Biochemist: The target is the flagellar protein FliT from Clostridium beijerinckii: MELYEYLDNYKEMTLQLISKVNEDNDINELLDQRAKILDEIKKINFYKEEINENKEVISIFELDKKLEILLKKKKAEVKKQIDIIRKNREARKKYNGINGNLKIFSAKG

The starting design is a 64-residue minibinder: SESIIKRLFYKILDLMEKSNKRIKRIAASLNGKEADDEDEDEDEEEAEEMYIEGLEMLKIIKSQ

Modelled complex:
């Protein structure tokens, strides 16, 4: 497999990663597969012509930045939702603790 | 020269590998595994610096 084919595969995997993050799908397996392609690229003996004419690397950097920004945005959104849930739990505990005997009055019989 | 072009390309590959490690850390944080929030701000700055550095190296390679 030549350099441009590896880089094209890497680019396609990055597009798939972006799609999976948008769908809230797990990306760990695809990330590992993409990392293995990079390891293979490092083993290739390159010729100057392959490097100078490869526009895929520019696209990969742009997509990789987009992927990282998207993941950080998702992380921030999840963190906000967790904080909201935690605050609601503390508010419910406060009211339930003050009226802790309310559960006793709801006894079935 | 060719040796310079090869050296710059291998640095670009190194930047891509560091980006992979950074992205995997963020993804693990989403799953609640290794929640290391102290490194997030450093990762953001490093990511932008590496992206800019990578584009500069690509410009040099293309100009050869």
């Amino acid at each position: 497999m030549e350099l441009y084919e590896y880089l094209d595969n890497y680019k396609e995997m990055t597009l798939q990663l972006i799609s999976k993050v948008n769908e809230d799908n797990d990306i760990n397996e695809l990330l590992d597969q993409r990392a293995k392609i990079l390891d293979e690229i490092k083993k290739i003996n390159f010729y100057k012509e392959e490097i100078n004419e490869n526009k895929e690397v520019i696209s990969i950097f742009e997509l990789d930045k987009k992927l990282e920004i998207l993941l950080k945005k998702k992380k921030a959104e999840v963190k906000k939702q967790i904080d909201i849930i935690r605050k609601n739990r503390e508010a419910r505990k406060k009211y339930n603790g003050i009226n802790g005997n309310l559960k006793i009055f709801s006894a079935k019989g | 020269s060719e040796s310079i072009i090869k050296r710059l390309f291998y640095k670009i590959l190194d930047l891509m590998e560091k980006s992979n490690k950074r992205i995997k850390r963020i993804a693990a944080s989403l799953n609640g595994k290794e929640a290391d929030d102290e490194d997030e701000d450093e990762d953001e700055e490093e990511a932008e610096e590496m992206y800019i550095e990578g584009l500069e190296m690509l410009k040099i390679i293309k100009s050869q």

Where does it sit?

Structural biologist: Its two helices lie against a mostly helical surface, where target hydrophobics such as Leu38, Ile51, Phe61 and Leu71 run among charged residues such as Lys42, Asp64, Glu68 and Lys75. Every structure and outcome here comes from computation, with predicted interface scores standing in for measured affinities.

Biochemist: How does the first candidate, with binder mutations Leu30Ile + Glu44Lys, fare?

Structural biologist: Predicted binding is essentially unchanged. Ile30 keeps leucine's contacts with target Lys74 and Lys75 and trades Val78 for Leu71, apparently an even exchange. Position 44 only grazes target Lys72 with either charge. The starting design remains the parent sequence.

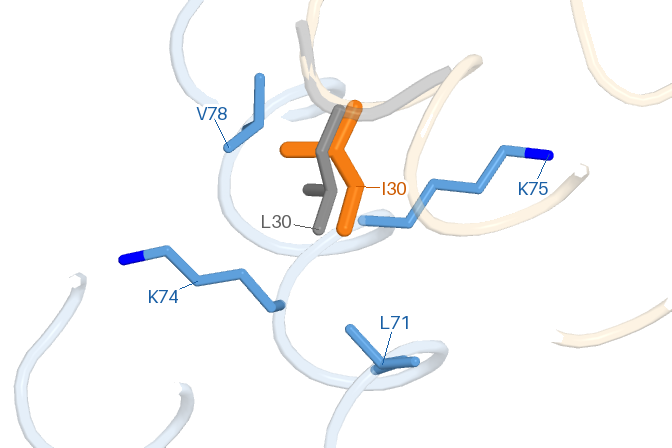
Leu30Ile is shown with the old side chain gray, the new one orange, and target Leu71, Lys74, Lys75 and Val78 blue. Throughout, dashed lines are the polar contacts of just the one model drawn; a bond that most other predictions lack is treated as absent in the text.

Biochemist: What about Phe9Met + Leu58Pro?

Structural biologist: It ranks far lower and is dropped. Phe9 originally rests against target Leu3, Phe46 and Ile51, and Leu58 against Val57 and Ile58, but this candidate cannot be placed reliably. Losing the aromatic ring could loosen the packing, and proline could disrupt the second helix; their effects cannot be separated.

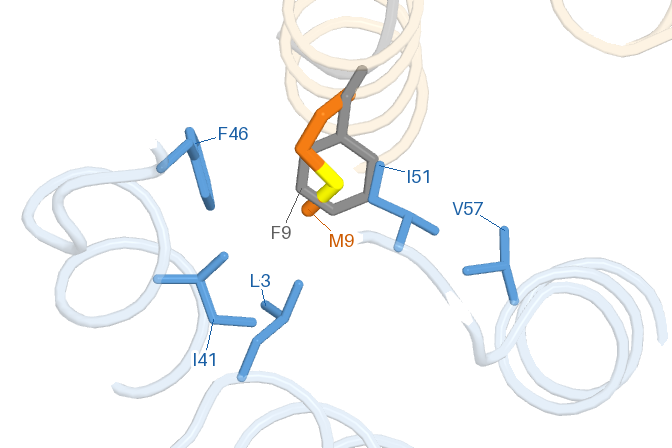
Phe9Met is shown with target Leu3, Ile41, Phe46, Ile51 and Val57.

Biochemist: And Glu2Arg + Ile23Asn?

Structural biologist: It ranks level with the parent sequence, which stays. Arg2 loses glutamate's contact with target Lys48. Ile23 touches target Leu31 and Leu67, whereas Asn23 touches Leu31 and Leu71 and hydrogen-bonds to Asp64, perhaps offsetting the lost hydrophobic surface.

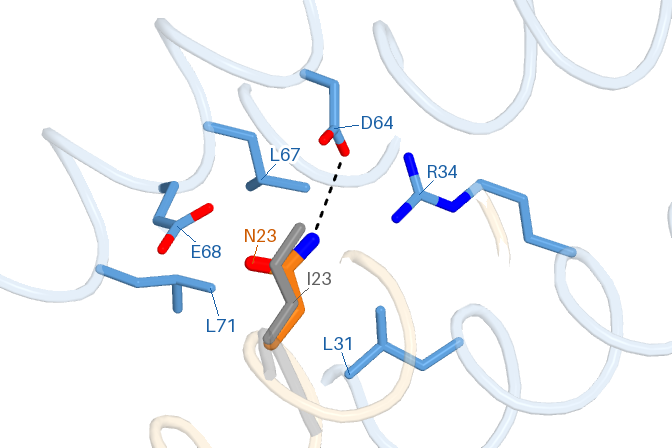
Ile23Asn appears among target Leu31, Asp64, Leu67 and Leu71.

Biochemist: What does Tyr10Phe + Asp43Glu do?

Structural biologist: The score hardly moves, so neither is kept. Binder Tyr10 contacts target Lys42 and Phe46 and hydrogen-bonds to the Ile44 backbone; without the hydroxyl, Phe10 merely brushes Lys42. A new contact between binder Phe9 and target Ile41 may compensate. Position 43 stays peripheral.

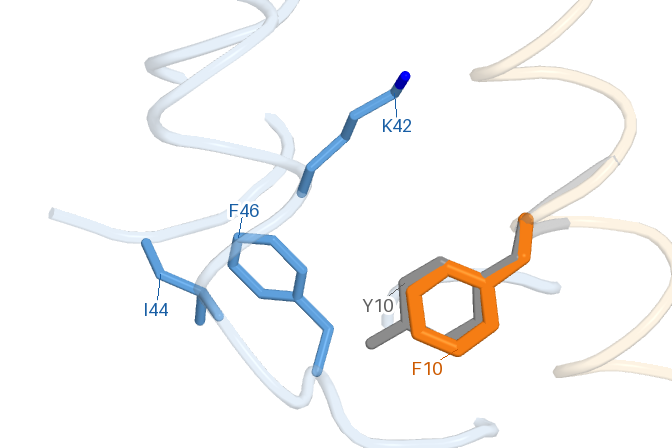
Tyr10Phe is drawn beside target Lys42, Ile44 and Phe46.

Biochemist: How about Asn20Gln + Glu44Lys?

Structural biologist: Expected affinity is about the same, and the parent sequence stands. Asn20 hydrogen-bonds to the target's Tyr10 and Arg34. The longer glutamine keeps Arg34, bonds to the Leu31 backbone instead of Tyr10, and touches Ala35, so either amide seems to fit. Lys44 again only skims target Lys72.

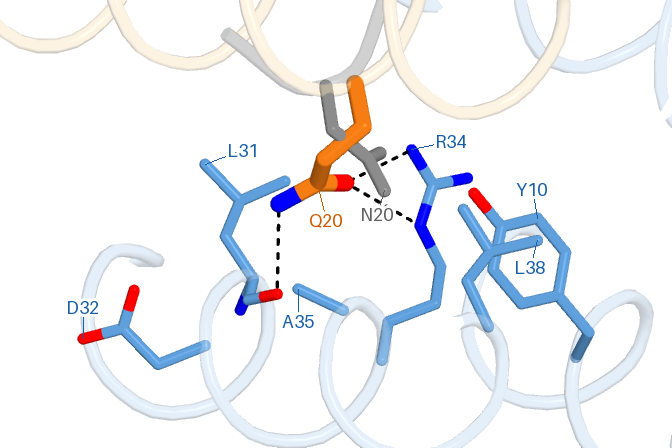
Asn20Gln is shown with target Tyr10, Leu31, Arg34 and Ala35.

Biochemist: And Ser19Ile + Leu30Ile?

Structural biologist: This candidate outperforms in silico and becomes the parent sequence. Ser19 hydrogen-bonds to target Asp64, while Ile19 lies against both Asp64 and Phe61, plausibly burying more of that aromatic ring. Ile30 repeats its shift from target Val78 to Leu71. Since Leu30Ile made little difference in its earlier pairing, Ile19 is the likelier contributor, though it is never tested alone.

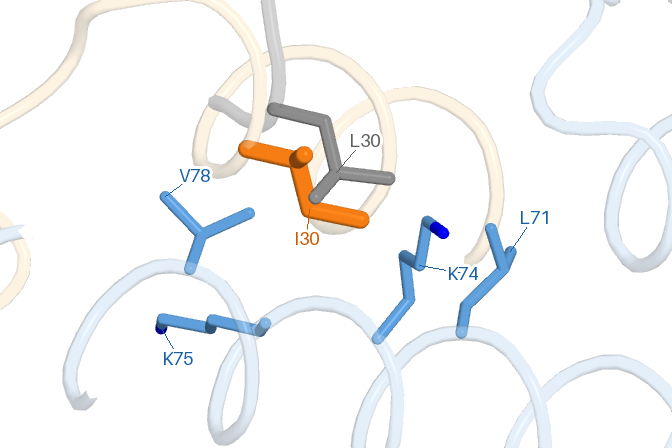
Leu30Ile appears beside target Leu71, Lys74, Lys75 and Val78.

Biochemist: What comes of Glu2Tyr + Ala35Met?

Structural biologist: The ranking is about the same, and neither carries forward. Tyr2 retains the contact with target Lys48, adds Tyr47 and hydrogen-bonds to the Phe46 backbone. Position 35, in the binder's loop, has no stable partner either way. The contacts don't explain why these additions bring no gain.

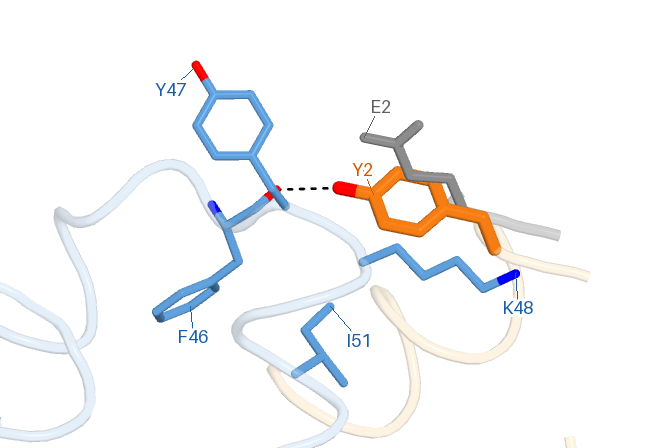
Glu2Tyr is drawn with target Phe46, Tyr47 and Lys48.

Biochemist: What about Tyr51Met + Lys62Pro?

Structural biologist: Predicted binding is reduced, so both are discarded. Tyr51 lies against target Phe61, Asp64 and Lys65, hydrogen-bonding to Glu68 and the backbone of the latter two. Met51 holds none of these. Pro62 meets target Ile58, which lysine only grazed, but may distort the helix end. Either mutation could be responsible.

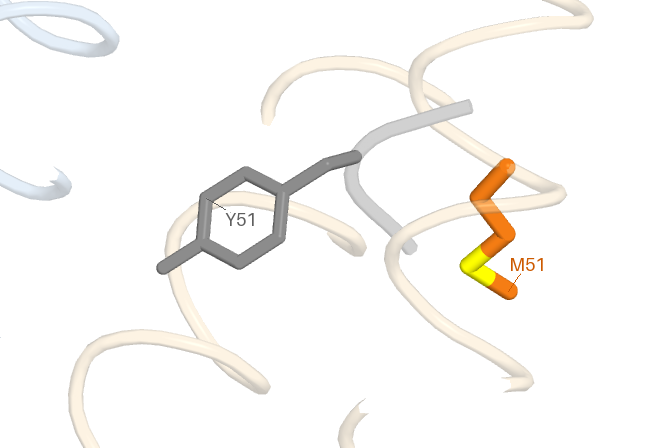
Tyr51Met is shown with the old binder laid onto the new pose and no target residue near enough to draw.

Biochemist: And Leu58Val + Lys62Gln?

Structural biologist: It ranks higher, giving a new parent sequence. The smaller Val58 keeps target Val57 and Ile58 but lets go of Phe61. Gln62, like lysine, only brushes the region around target Asn52 and Lys55. Removing a positive charge near Lys55 might help, but the contacts offer no clear explanation.

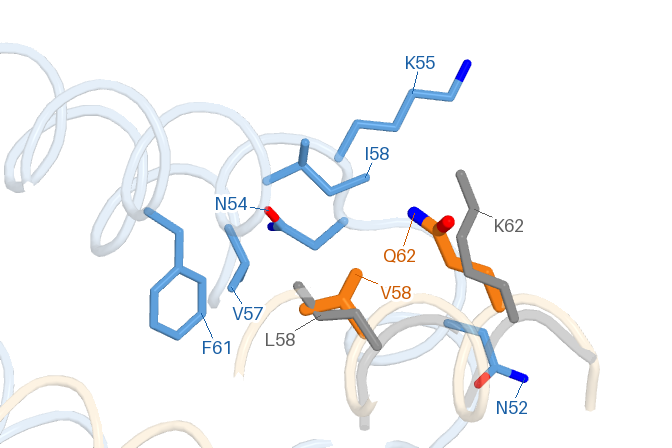
Leu58Val + Lys62Gln appears with target Asn52, Lys55, Val57, Ile58 and Phe61.

Biochemist: How does Lys6Met + Glu48Gln do?

Structural biologist: It roughly ties with the parent sequence and is set aside. Met6 exchanges a hydrogen bond to target Asn45 for hydrophobic contact with Phe46 and Ile51, while Gln48 loses the salt bridge to target Lys65. The changes may cancel.

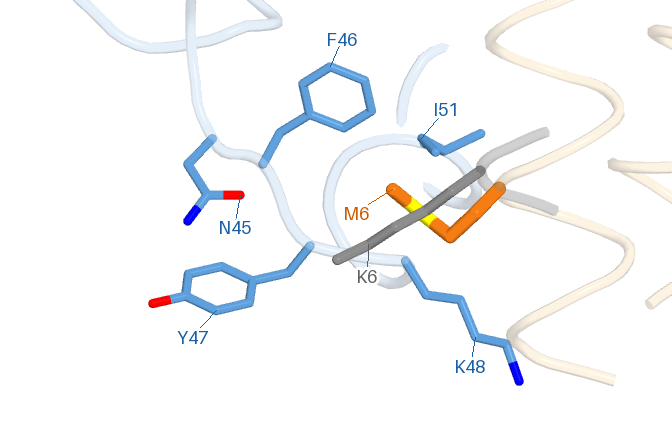
Lys6Met is shown near target Asn45, Phe46 and Ile51.

Biochemist: What of Asp37Lys + Ile61Glu?

Structural biologist: The pair is expected to reduce affinity and is not kept. Ile61 rests on target Ile51, a contact that Glu61 loses, as might be expected of a carboxylate facing hydrocarbon. Lys37 loses aspartate's faint contact with target Lys75 and brings positive charge toward a lysine-rich patch. Both are plausible liabilities.

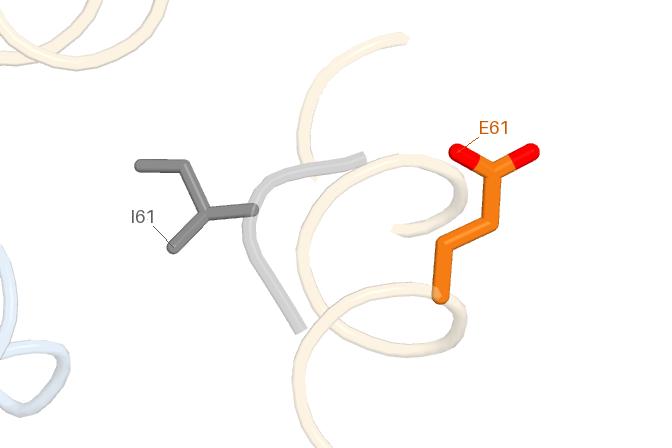
Ile61Glu is drawn with the old binder overlaid on the new pose and no target residue close enough to show.

Biochemist: And Ala35Val + Ile61Leu?

Structural biologist: This one is superior by the score, and both mutations join the parent sequence. Leu61 preserves the hydrophobic contact with target Ile51, while Val35, like alanine, has no steady partner here. Target Phe61 gains contact with binder Val58 and loses it with Tyr51. Subtle repacking may matter, but the cause is unclear.

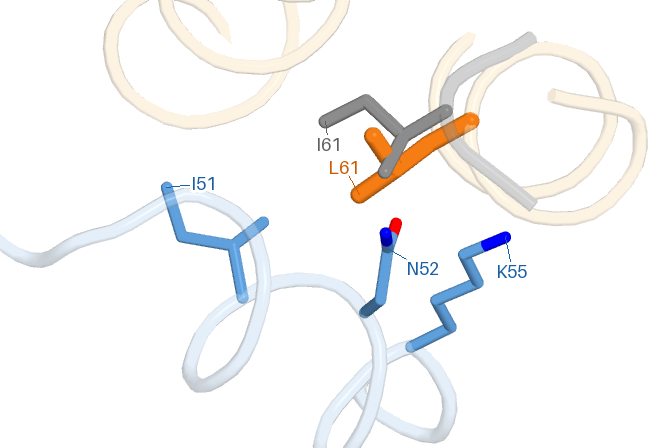
Ile61Leu appears beside target Ile51, Asn52 and Lys55.

Biochemist: What happens with Val35Ile + Tyr51Phe?

Structural biologist: It underperforms in silico, leaving the parent sequence in place. Phe51 still lies against target Asp64, Lys65 and Glu68, but lacks tyrosine's hydrogen bonds to Glu68 and the Asp64 backbone. Neither residue at 35 engages the target steadily. Together with the Met51 candidate, this suggests that the hydroxyl matters, although neither comparison isolates it.

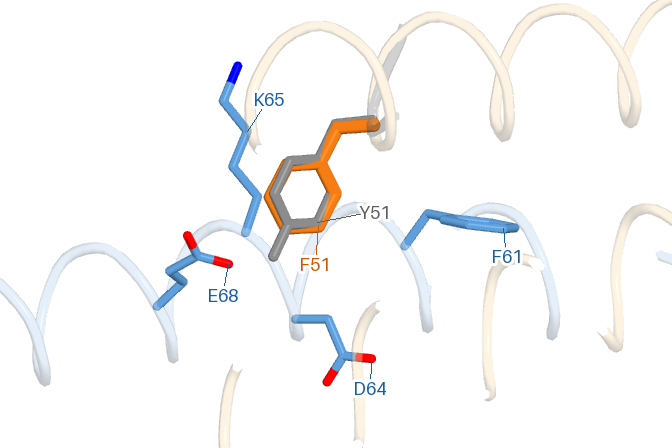
Tyr51Phe is shown with target Phe61, Asp64, Lys65 and Glu68.

Biochemist: How about Ile26Arg + Met50Asp?

Structural biologist: Predicted binding is improved, and this becomes the parent sequence. Ile26 touches target Glu68, Leu71 and Lys72; Arg26 instead forms a salt bridge with Glu68, which may better suit this charged stretch. Binder Glu40 also gains a salt bridge to target Lys75. Position 50 has no stable target contact before or after, though an indirect contribution is possible.

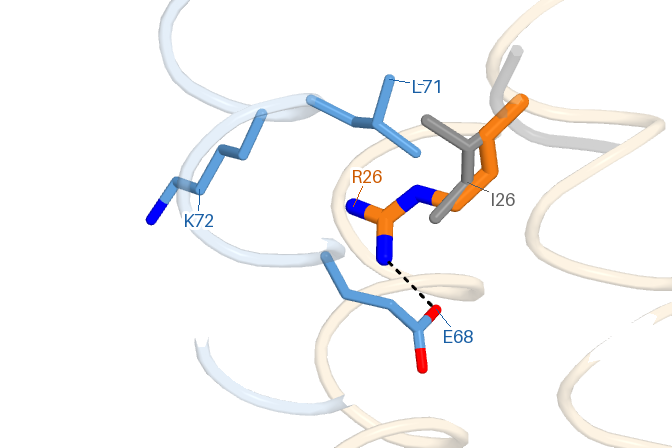
Ile26Arg is drawn beside target Glu68, Leu71 and Lys72.

Biochemist: And Ala27Met + Asp37Phe?

Structural biologist: Predicted binding is about unchanged, so neither is adopted. Met27 touches target Ile27 just as alanine does. Phe37 keeps aspartate's contact with target Lys79 without the salt bridge. The extra bulk finds no new partner.

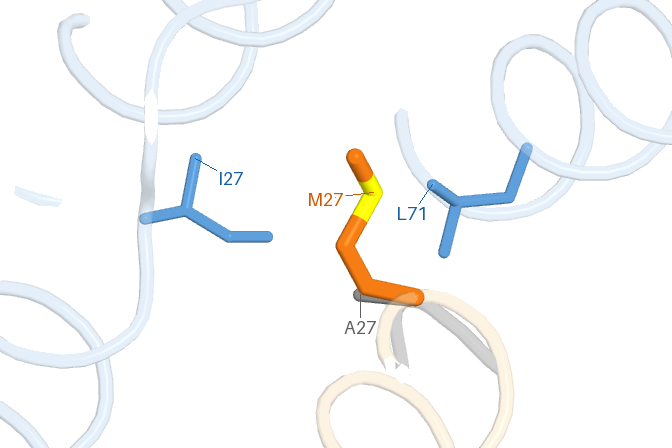
Ala27Met appears with target Ile27 and Leu71.

Biochemist: What does Ile19Arg + Glu40Trp do?

Structural biologist: It is far inferior by the score and is dropped. Arg19 keeps isoleucine's neighbours, target Phe61 and Asp64, reaches Lys65, and forms salt bridges with Asp64 and Glu68. Trp40 adds target Leu71 but loses the salt bridge to Lys75. Meanwhile, binder Leu15 loses target Phe61, and binder Met16 loses Ile60. Crowding, the cost of burying charge or the lost bridge might outweigh the additions.

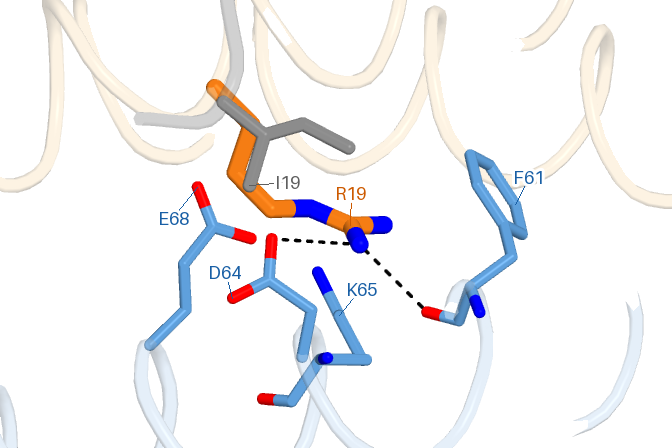
Ile19Arg is shown among target Phe61, Asp64, Lys65 and Glu68.

Biochemist: Which design comes out best overall?

Structural biologist: The one carrying Ser19Ile + Ile26Arg + Leu30Ile + Ala35Val + Met50Asp + Leu58Val + Ile61Leu + Lys62Gln, which ranks far higher than the start and has a confidently predicted interface: SESIIKRLFYKILDLMEKINKRIKRRAASINGKEVDDEDEDEDEEEAEEDYIEGLEMVKILQSQ

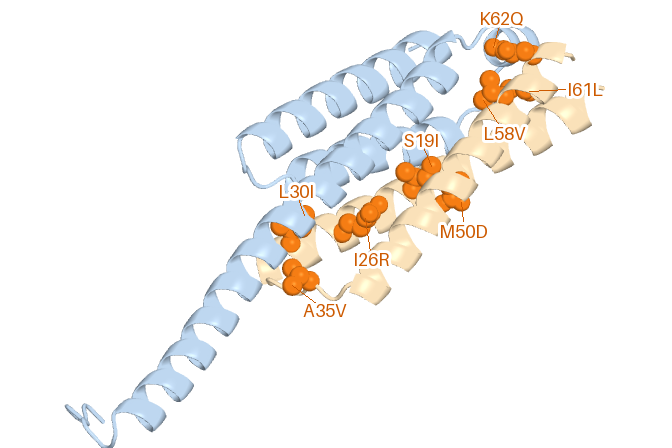
The whole final complex shows the target pale blue, the binder pale orange, and side chains that differ from the start as orange spheres.

Biochemist: So what does this target want from a binder?

Structural biologist: The predictions favor a hydrophobic stripe bordered by complementary charges. On the first helix, Phe9, Ile12, Leu13, Met16, Ile19 and Ile23 cover the target from Ile51 through Phe61 to Leu71, although position 23 tolerates asparagine. On the second, aliphatic residues at 58 and 61 meet target Val57, Ile58 and Ile51. Tyrosine is preferred at binder position 51, though its hydrogen bonds vary between models. Loop residue Val35 also reaches target Val78 and Ile82 in the final complex.

Along the border, binder Arg22 and Arg26 pair with target Glu68, while Asp14, Glu17, Glu40, Glu44 and Glu48 pair with target lysines.

Because the mutations come in pairs, the warnings are inferences: avoid proline in the second helix, charge at 19 or 61, and replacing Tyr51, and be wary of giving up Phe9 or Glu40. Extra contacts alone do not reliably improve predicted binding.